A proline in a phenylalanine-proline-proline loop marked the site that a 92-residue minibinder occupied on N-(5'-phosphoribosyl)anthranilate isomerase from Acinetobacter calcoaceticus. All structures and binding effects described here were predicted by computation, and none was measured.

Target sequence: MRTRAKICGITRSQDVQAAVSAGADAIGLVFFPPSPRHVSIAQAQALLQHIPAYVQVVGLFVNATADQIKSVLDCVALDVLQLHGDETPEQCQEIALQCKRRWYKAIQVKPELDVVDEVQRYQAAGASAVLLDAWHPELKGGTGHQFDWSKFPKLDIPLILAGGLTPENVVDAIQTTHAFAVDVSGGVEAAKGIKDKQLIERFMQGVQCGSAK

Starting binder sequence: SAVEAAQAQLEELVRAMAAYANEEGIDVLIKALEDAKDEEEFEETRPEKLREFERVNPYLKDSMEYLMDIIAKNLGGGLDLDRLIEIAEEAR

Modelled complex:
């Protein structure tokens, strides 16, 4: 099975071009104003000029109302909505009805969370996938919790693995989880919101390698 | 100037952060800006304020880190930190 890849948090046209040239299946645009990766509607319109057909454009939102999302959709041709906040299954259903877009929910994996139950709640609400935001190994003074990839669930719905992915770990991540897709943001950046072309290329090579056989 | 551009960027960022933060998050943000009035105190307390902010507003962790990075680059350059505090307080 070929694992898909999304490069998220793109803010510059050259970074779109790097991701597309390296074979990314999806580009992520962040519509959350306090994010260092945030793009305005005007910036998103300019970026879309560089995104060819067959590359999915995913809009990331955090606790946005359906009206706020629709305001973006009126101006920006997003293919899929990534709902990355505290949105309940019922709120996600309402967004989907009003916006008429496929959507998936991001879930932050915590030790006490019953991940399978949580995924199934959003699946029942009509999610097209679920993203599991797995934390990476804690650095000295770090702020994350480690998610054991060997416990990545096997479910009927496509699961997207995110969180702490890098060119150095993505092969192992894919081979351990067999995720439908991987999603990377900071692991291919030179600075917050600024991608590094060679890190993107190495990441995508890792995705291809992890998908082999 | 570079500091004037940084000040404008910080004002926009603080306004956006305060619009999405809960009251406890706004309190931590204001304390971090107050700490920045003393360069040594700012650098010493950054890790604690970042952890505290993440605990109360997890979706804004990267925003707080970004804010602190811009401030650190411009300490001693004449940032108007009182203006930033005012913006945070006004967003309640």
């Amino acid at each position: 099975m070929r694992t898909r890849a999304k490069i998220c948090g793109i803010t510059r046209s050259q970074d779109v071009q790097a991701a597309v040239s390296a074979g990314a299946d999806a580009i992520g645009l962040v519509f959350f104003p306090p994010s260092p990766r945030h793009v305005s509607i005007a910036q998103a319109q300019a970026l879309l000029q560089h995104i060819p057909a067959y590359v999915q454009v995913v809009g990331l939102f955090v606790n946005a109302t359906a009206d706020q999302i629709k305001s973006v959709l009126d101006c920006v041709a997003l293919d899929v909505l990534q709902l990355h906040g505290d949105e309940t299954p019922e709120q996600c259903q309402e967004i989907a009805l009003q916006c008429k877009r496929r959507w998936y929910k991001a879930i932050q994996v915590k030790p006490e969370l019953d991940v399978v139950d949580e995924v199934q709640r959003y699946q029942a609400a009509g999610a097209s996938a679920v993203l599991l935001d797995a934390w990476h190994p804690e650095l000295k003074g770090g702020t994350g919790h480690q998610f054991d990839w060997s416990k990545f669930p096997k479910l009927d719905i496509p699961l997207i693995l995110a969180g702490g992915l890098t060119p150095e770990n993505v092969v192992d991540a894919i081979q351990t989880t067999h995720a439908f897709a991987v999603d990377v943001s900071g692991g291919v950046e030179a600075a917050k919101g600024i991608k590094d072309k060679q890190l993107i290329e190495r990441f995508m090579q890792g995705v291809q390698c992890g998908s082999a056989k | 100037s570079a500091v004037e551009a940084a000040q404008a960027q910080l004002e926009e960022l603080v306004r956006a952060m305060a619009a999405y933060a809960n009251e406890e998050g706004i309190d931590v943000l204001i304390k971090a800006l107050e700490d920045a009035k003393d360069e040594e105190e700012f650098e010493e307390t950054r890790p604690e304020k970042l952890r505290e902010f993440e605990r109360v507003n997890p979706y804004l962790k990267d925003s707080m880190e970004y804010l602190m990075d811009i401030i650190a680059k411009n300490l001693g350059g004449g940032l108007d930190l009182d203006r930033l505090i005012e913006i945070a307080e006004e967003a309640r």

That proline, target Pro34, lay against binder Leu13, Ala16 and Tyr20 from helix 1, and Leu60 and Ser63 from helix 4. Helix 4 also formed salt bridges with target Arg37 and Lys192. Each candidate introduced substitutions into the binder, starting from the best design so far, and was compared with that design.

## Candidate 1

L60V, D62H and Y66E were predicted to impair binding severely. Binder Leu60 had packed against target Phe32 and Pro34, Asp62 had paired with target Arg37, and Tyr66 had rested on target Pro36 and Lys192. No reliable pose emerged, perhaps because hydrophobic surface and a charge pair were removed together.

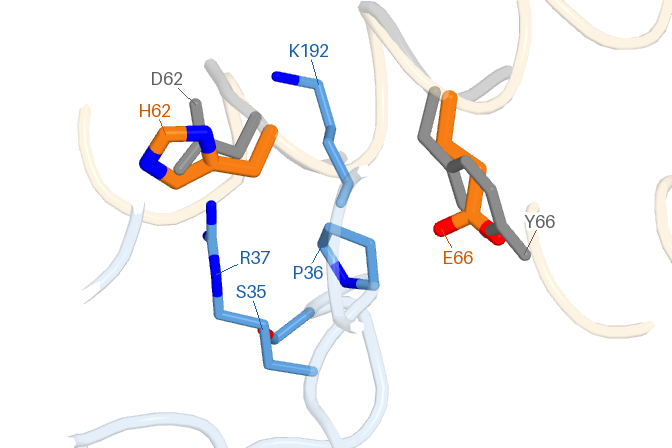
D62H and Y66E overlaid on the earlier pose, with old side chains gray, new ones orange, and target Ser35, Pro36, Arg37 and Lys192 blue. In every panel, a dashed line is a polar contact in that particular model; the text follows the consensus of the predictions, so the two can differ.

## Candidate 2

With Y20D, D62L and E65D, predicted binding was far weaker, and the binder could not be placed confidently. Its Tyr20 had covered target Phe32, Pro33 and Pro34, a nonpolar patch probably ill suited to aspartate. Leucine could not preserve the salt bridge to target Arg37, and the acid facing target Lys192 was shortened.

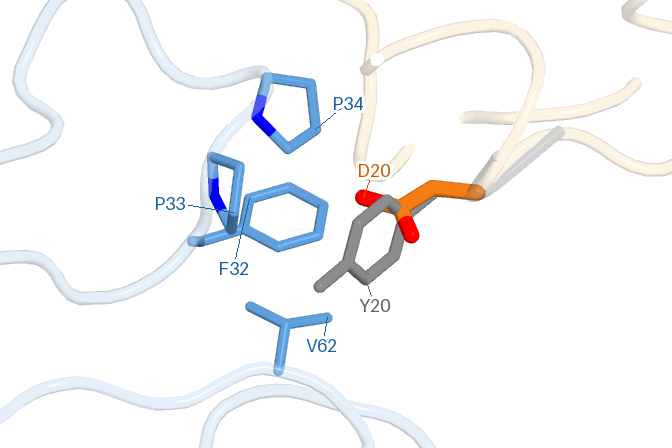
Y20D overlaid on the earlier pose, beside target Phe32, Pro33, Pro34 and Val62.

## Candidate 3

After E54I, L60P and Y66F, the modelled interface deteriorated sharply. Binder Ile54 gained contact with target Pro137, but position 60 lost target Pro34, position 66 lost target Lys192, and binder Tyr59 left target Phe32. Proline, lacking a backbone amide hydrogen, may also have disturbed helix 4.

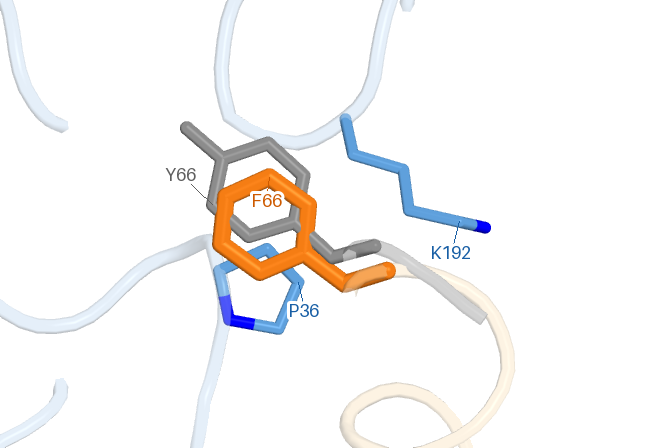
Y66F with target Pro36 and Lys192.

## Candidate 4

A16V, L60F and E65Y made the design much less likely to bind, by the model. Binder Ala16 and Leu60 had both touched target Pro34, so larger residues may have crowded the loop, although the pose was uncertain. Tyrosine also lacked the charge that had paired binder Glu65 with target Lys192.

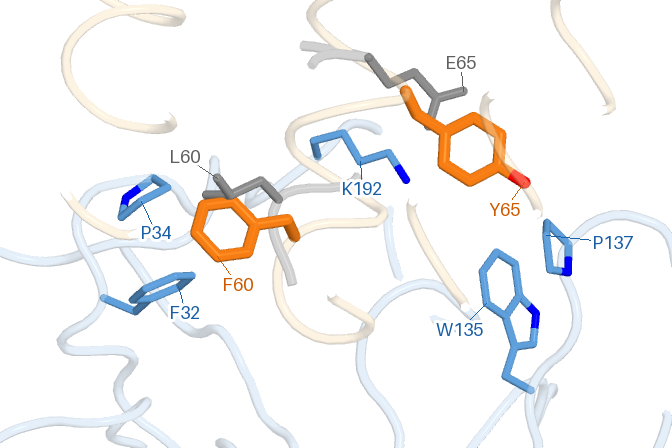
L60F and E65Y with target Phe32, Pro34, Trp135, Pro137 and Lys192.

## Candidate 5

The design carrying Y20W, D62N and E65D was predicted to bind far worse. Binder Trp20 kept the tyrosine's loop contacts, and Asp65 still paired with target Lys192. Neutral Asn62, however, only grazed target Pro36 and Arg37, making the lost salt bridge a plausible but unisolated cause.

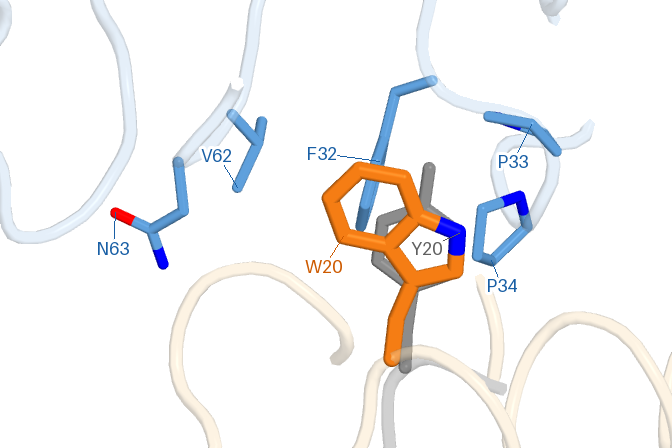
Y20W with target Phe32, Pro33, Pro34, Val62 and Asn63.

## Candidate 6

Y20W, R51T and L60V gave much weaker predicted binding. Binder Trp20 extended its reach to target Val62, Asn63 and Ala64, whereas the shorter Val60 kept target Phe32 but lost Pro34. Binder position 51 had no stable contact before or after. Extra packing elsewhere apparently could not offset the combined changes.

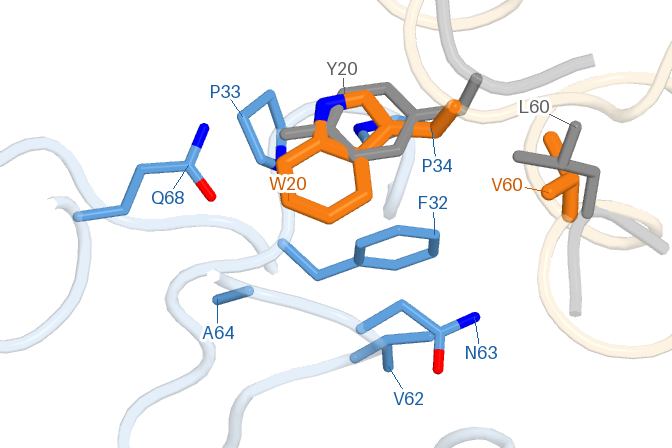
Y20W and L60V with target Phe32, Pro33, Pro34, Val62, Asn63 and Ala64.

## Candidate 7

Together, Y59V, L60I and D62Q were predicted to impair binding greatly, leaving no dependable pose. Binder Tyr59 had packed against target Phe32 and Val62 while hydrogen bonding to Asp86 and the Gly85 backbone. Valine offered neither ring nor hydroxyl, and glutamine offered no charge for target Arg37.

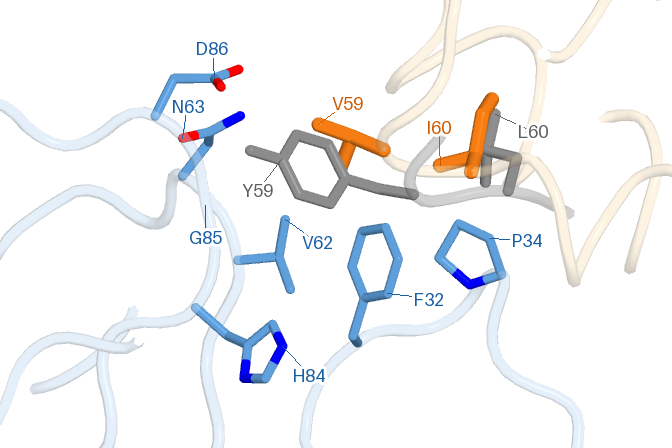
Y59V and L60I with target Phe32, Pro34, Val62, Gly85 and Asp86.

## Candidate 8

Together, V28I, E54F and K61Y were predicted to improve binding, and all were carried forward. None of these positions had contacted the target consistently. Now binder Phe54, on helix 3, met target His136 and Pro137, and Tyr61, on helix 4, met target Trp135 and Pro137. Aromatic rings pack well against proline and other rings, which probably helped, although binder Ile28 could have contributed without direct contact.

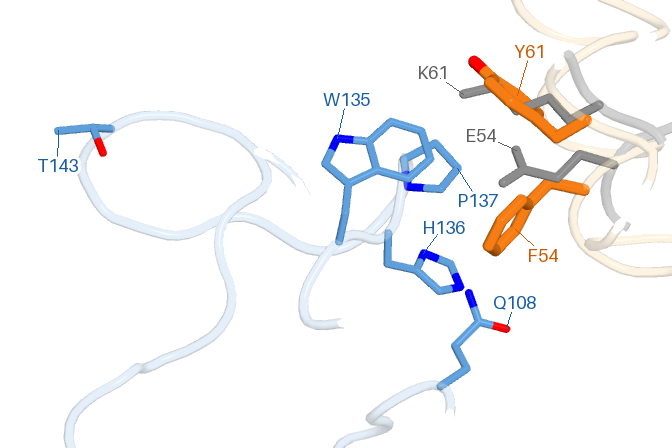
E54F and K61Y with target Gln108, Trp135, His136 and Pro137.

## Candidate 9

F53I, F54E and K73E left predicted binding about the same, and the set was not retained. Binder Glu54 kept target Pro137 but lost His136, while binder positions 53 and 73 stayed out of steady contact. Either the ring at 54 was dispensable or the other substitutions compensated.

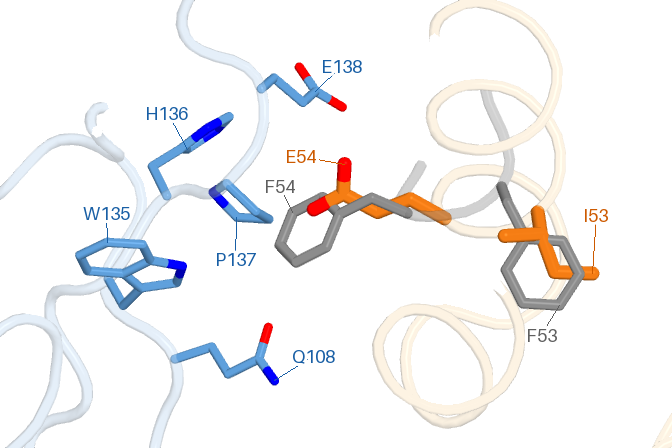
F54E and F53I with target Gln108, Trp135, His136, Pro137 and Glu138.

## Candidate 10

With Y20F, L60M and S63Y, the design was far less likely to bind, by the model, and its placement was unresolved. Binder Ser63 had hydrogen bonded to the backbone of target Pro34, where tyrosine was probably too bulky. The milder substitutions also altered side chains that had covered target Phe32 and Pro34.

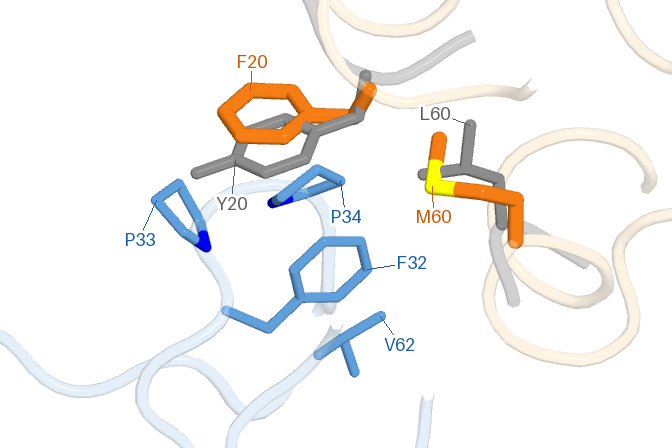
Y20F and L60M with target Phe32, Pro33, Pro34 and Val62.

## Candidate 11

F53I and M68Q gave stronger predicted binding, and this became the best design so far. Neither binder position, on helices 3 and 4 respectively, touched the target consistently before or after, so direct contacts did not explain the gain.

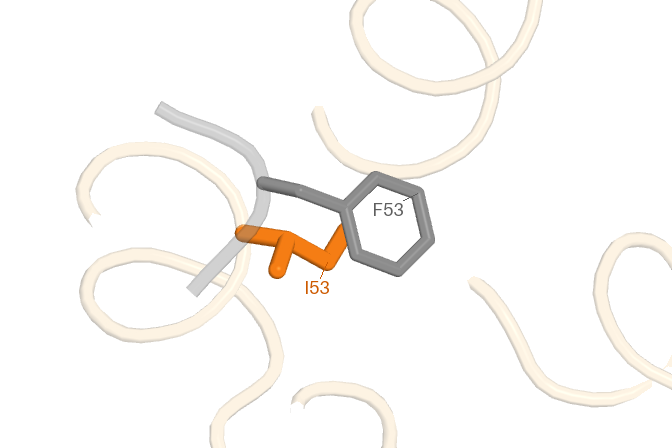
F53I, with no target residue near enough to be drawn.

## Candidate 12

Y20R, Y61I and S63L were predicted to impair binding severely, and no trustworthy pose was found. The two binder tyrosines had packed against separate target patches, Phe32 to Pro34 and Trp135 with Pro137. Losing both rings, along with the serine's hydrogen bond, plausibly loosened the hold on both loops.

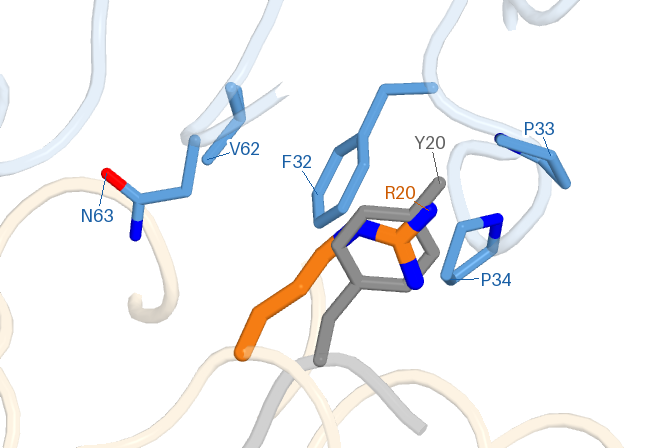
Y20R with target Phe32, Pro33, Pro34, Val62 and Asn63.

## Candidate 13

After A16G, P58I and D69E, the modelled interface deteriorated. Binder Ile58 packed against target Gln108, Glu69 formed a salt bridge with target Lys192, and Tyr59 regained its hydrogen bond to target Gly85. However, binder Gly16 lost target Pro33 and only brushed Pro34, while binder Leu13 and Phe54 lost target Pro34 and Gln108, respectively. The lost packing, or glycine's flexibility within a helix, may have outweighed the gains.

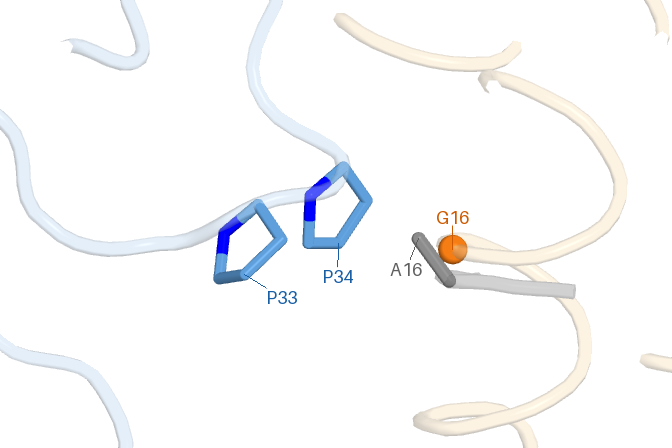
A16G with target Pro33 and Pro34.

## Candidate 14

The design with A16S, L60I and S63F was predicted to bind far worse and had no well-defined pose. All three binder positions had touched target Pro34. Added polarity at 16, altered branching at 60 and a ring replacing the hydroxyl at 63 could each have spoiled that fit.

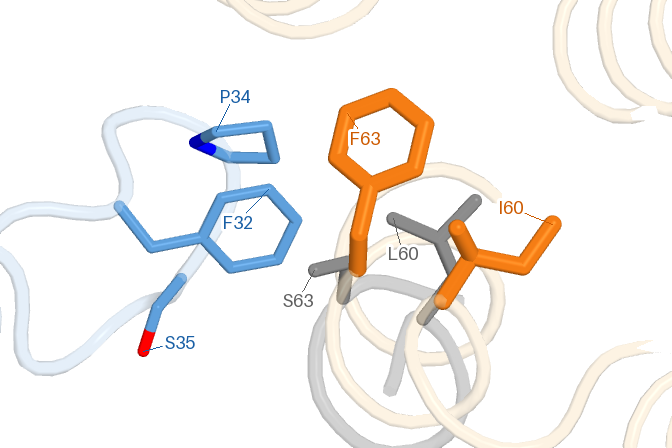
S63F and L60I with target Phe32, Pro34 and Ser35.

## Candidate 15

Y61L, D62N and E65R made predicted binding much weaker. Binder Leu61 kept target Pro137, but both it and Phe54 lost target Trp135. The salt bridges to target Arg37 and Lys192 disappeared, with binder Arg65 merely skimming target Trp135 and Pro137. Reduced ring packing and poorer charge pairing may both have contributed.

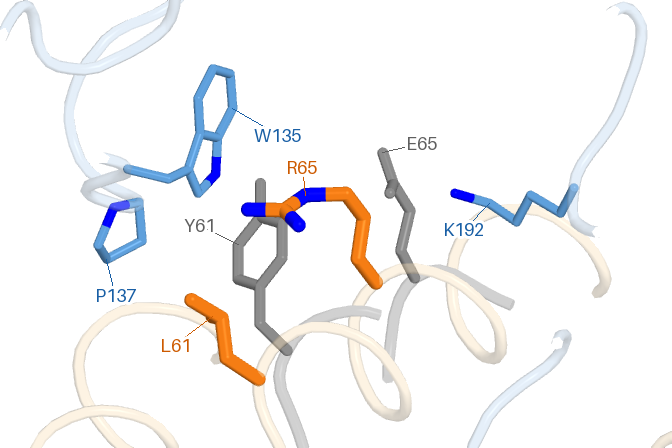
Y61L and E65R with target Trp135, Pro137 and Lys192.

## The resulting design

Candidate 11 was the best overall. It carried V28I, F53I, E54F, K61Y and M68Q, and was predicted to bind far better than the starting design, with a confidently modelled interface.

Final binder sequence: SAVEAAQAQLEELVRAMAAYANEEGIDILIKALEDAKDEEEFEETRPEKLREIFRVNPYLYDSMEYLQDIIAKNLGGGLDLDRLIEIAEEAR

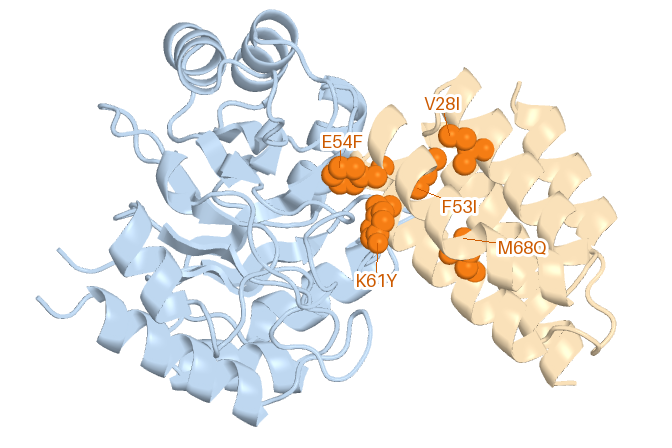
The final complex, with the target pale blue, the binder pale orange, and side chains differing from the start as orange spheres.

The predictions favored a close fit around target Phe32, Pro33 and Pro34, supplied by binder leucines at 13 and 60, a small alanine at 16, tyrosine at 20 and a hydrogen-bonding serine at 63. Binder Tyr59 combined ring packing with hydrogen bonds to target Asn63 and Asp86. Acids at binder positions 62 and 65 matched target Arg37 and Lys192, while binder Tyr66 covered target Pro36 and Lys192. Aromatic residues at 54 and 61 extended the binder onto the target's Trp135 to Pro137 loop, although the need for a ring at 54 remained uncertain.

The predictions disfavored combinations that replaced binder Leu60, enlarged Ser63, removed the charge of Asp62, altered Ala16 or exchanged the interface tyrosines. Because substitutions were always made in groups, each positional preference remained an inference.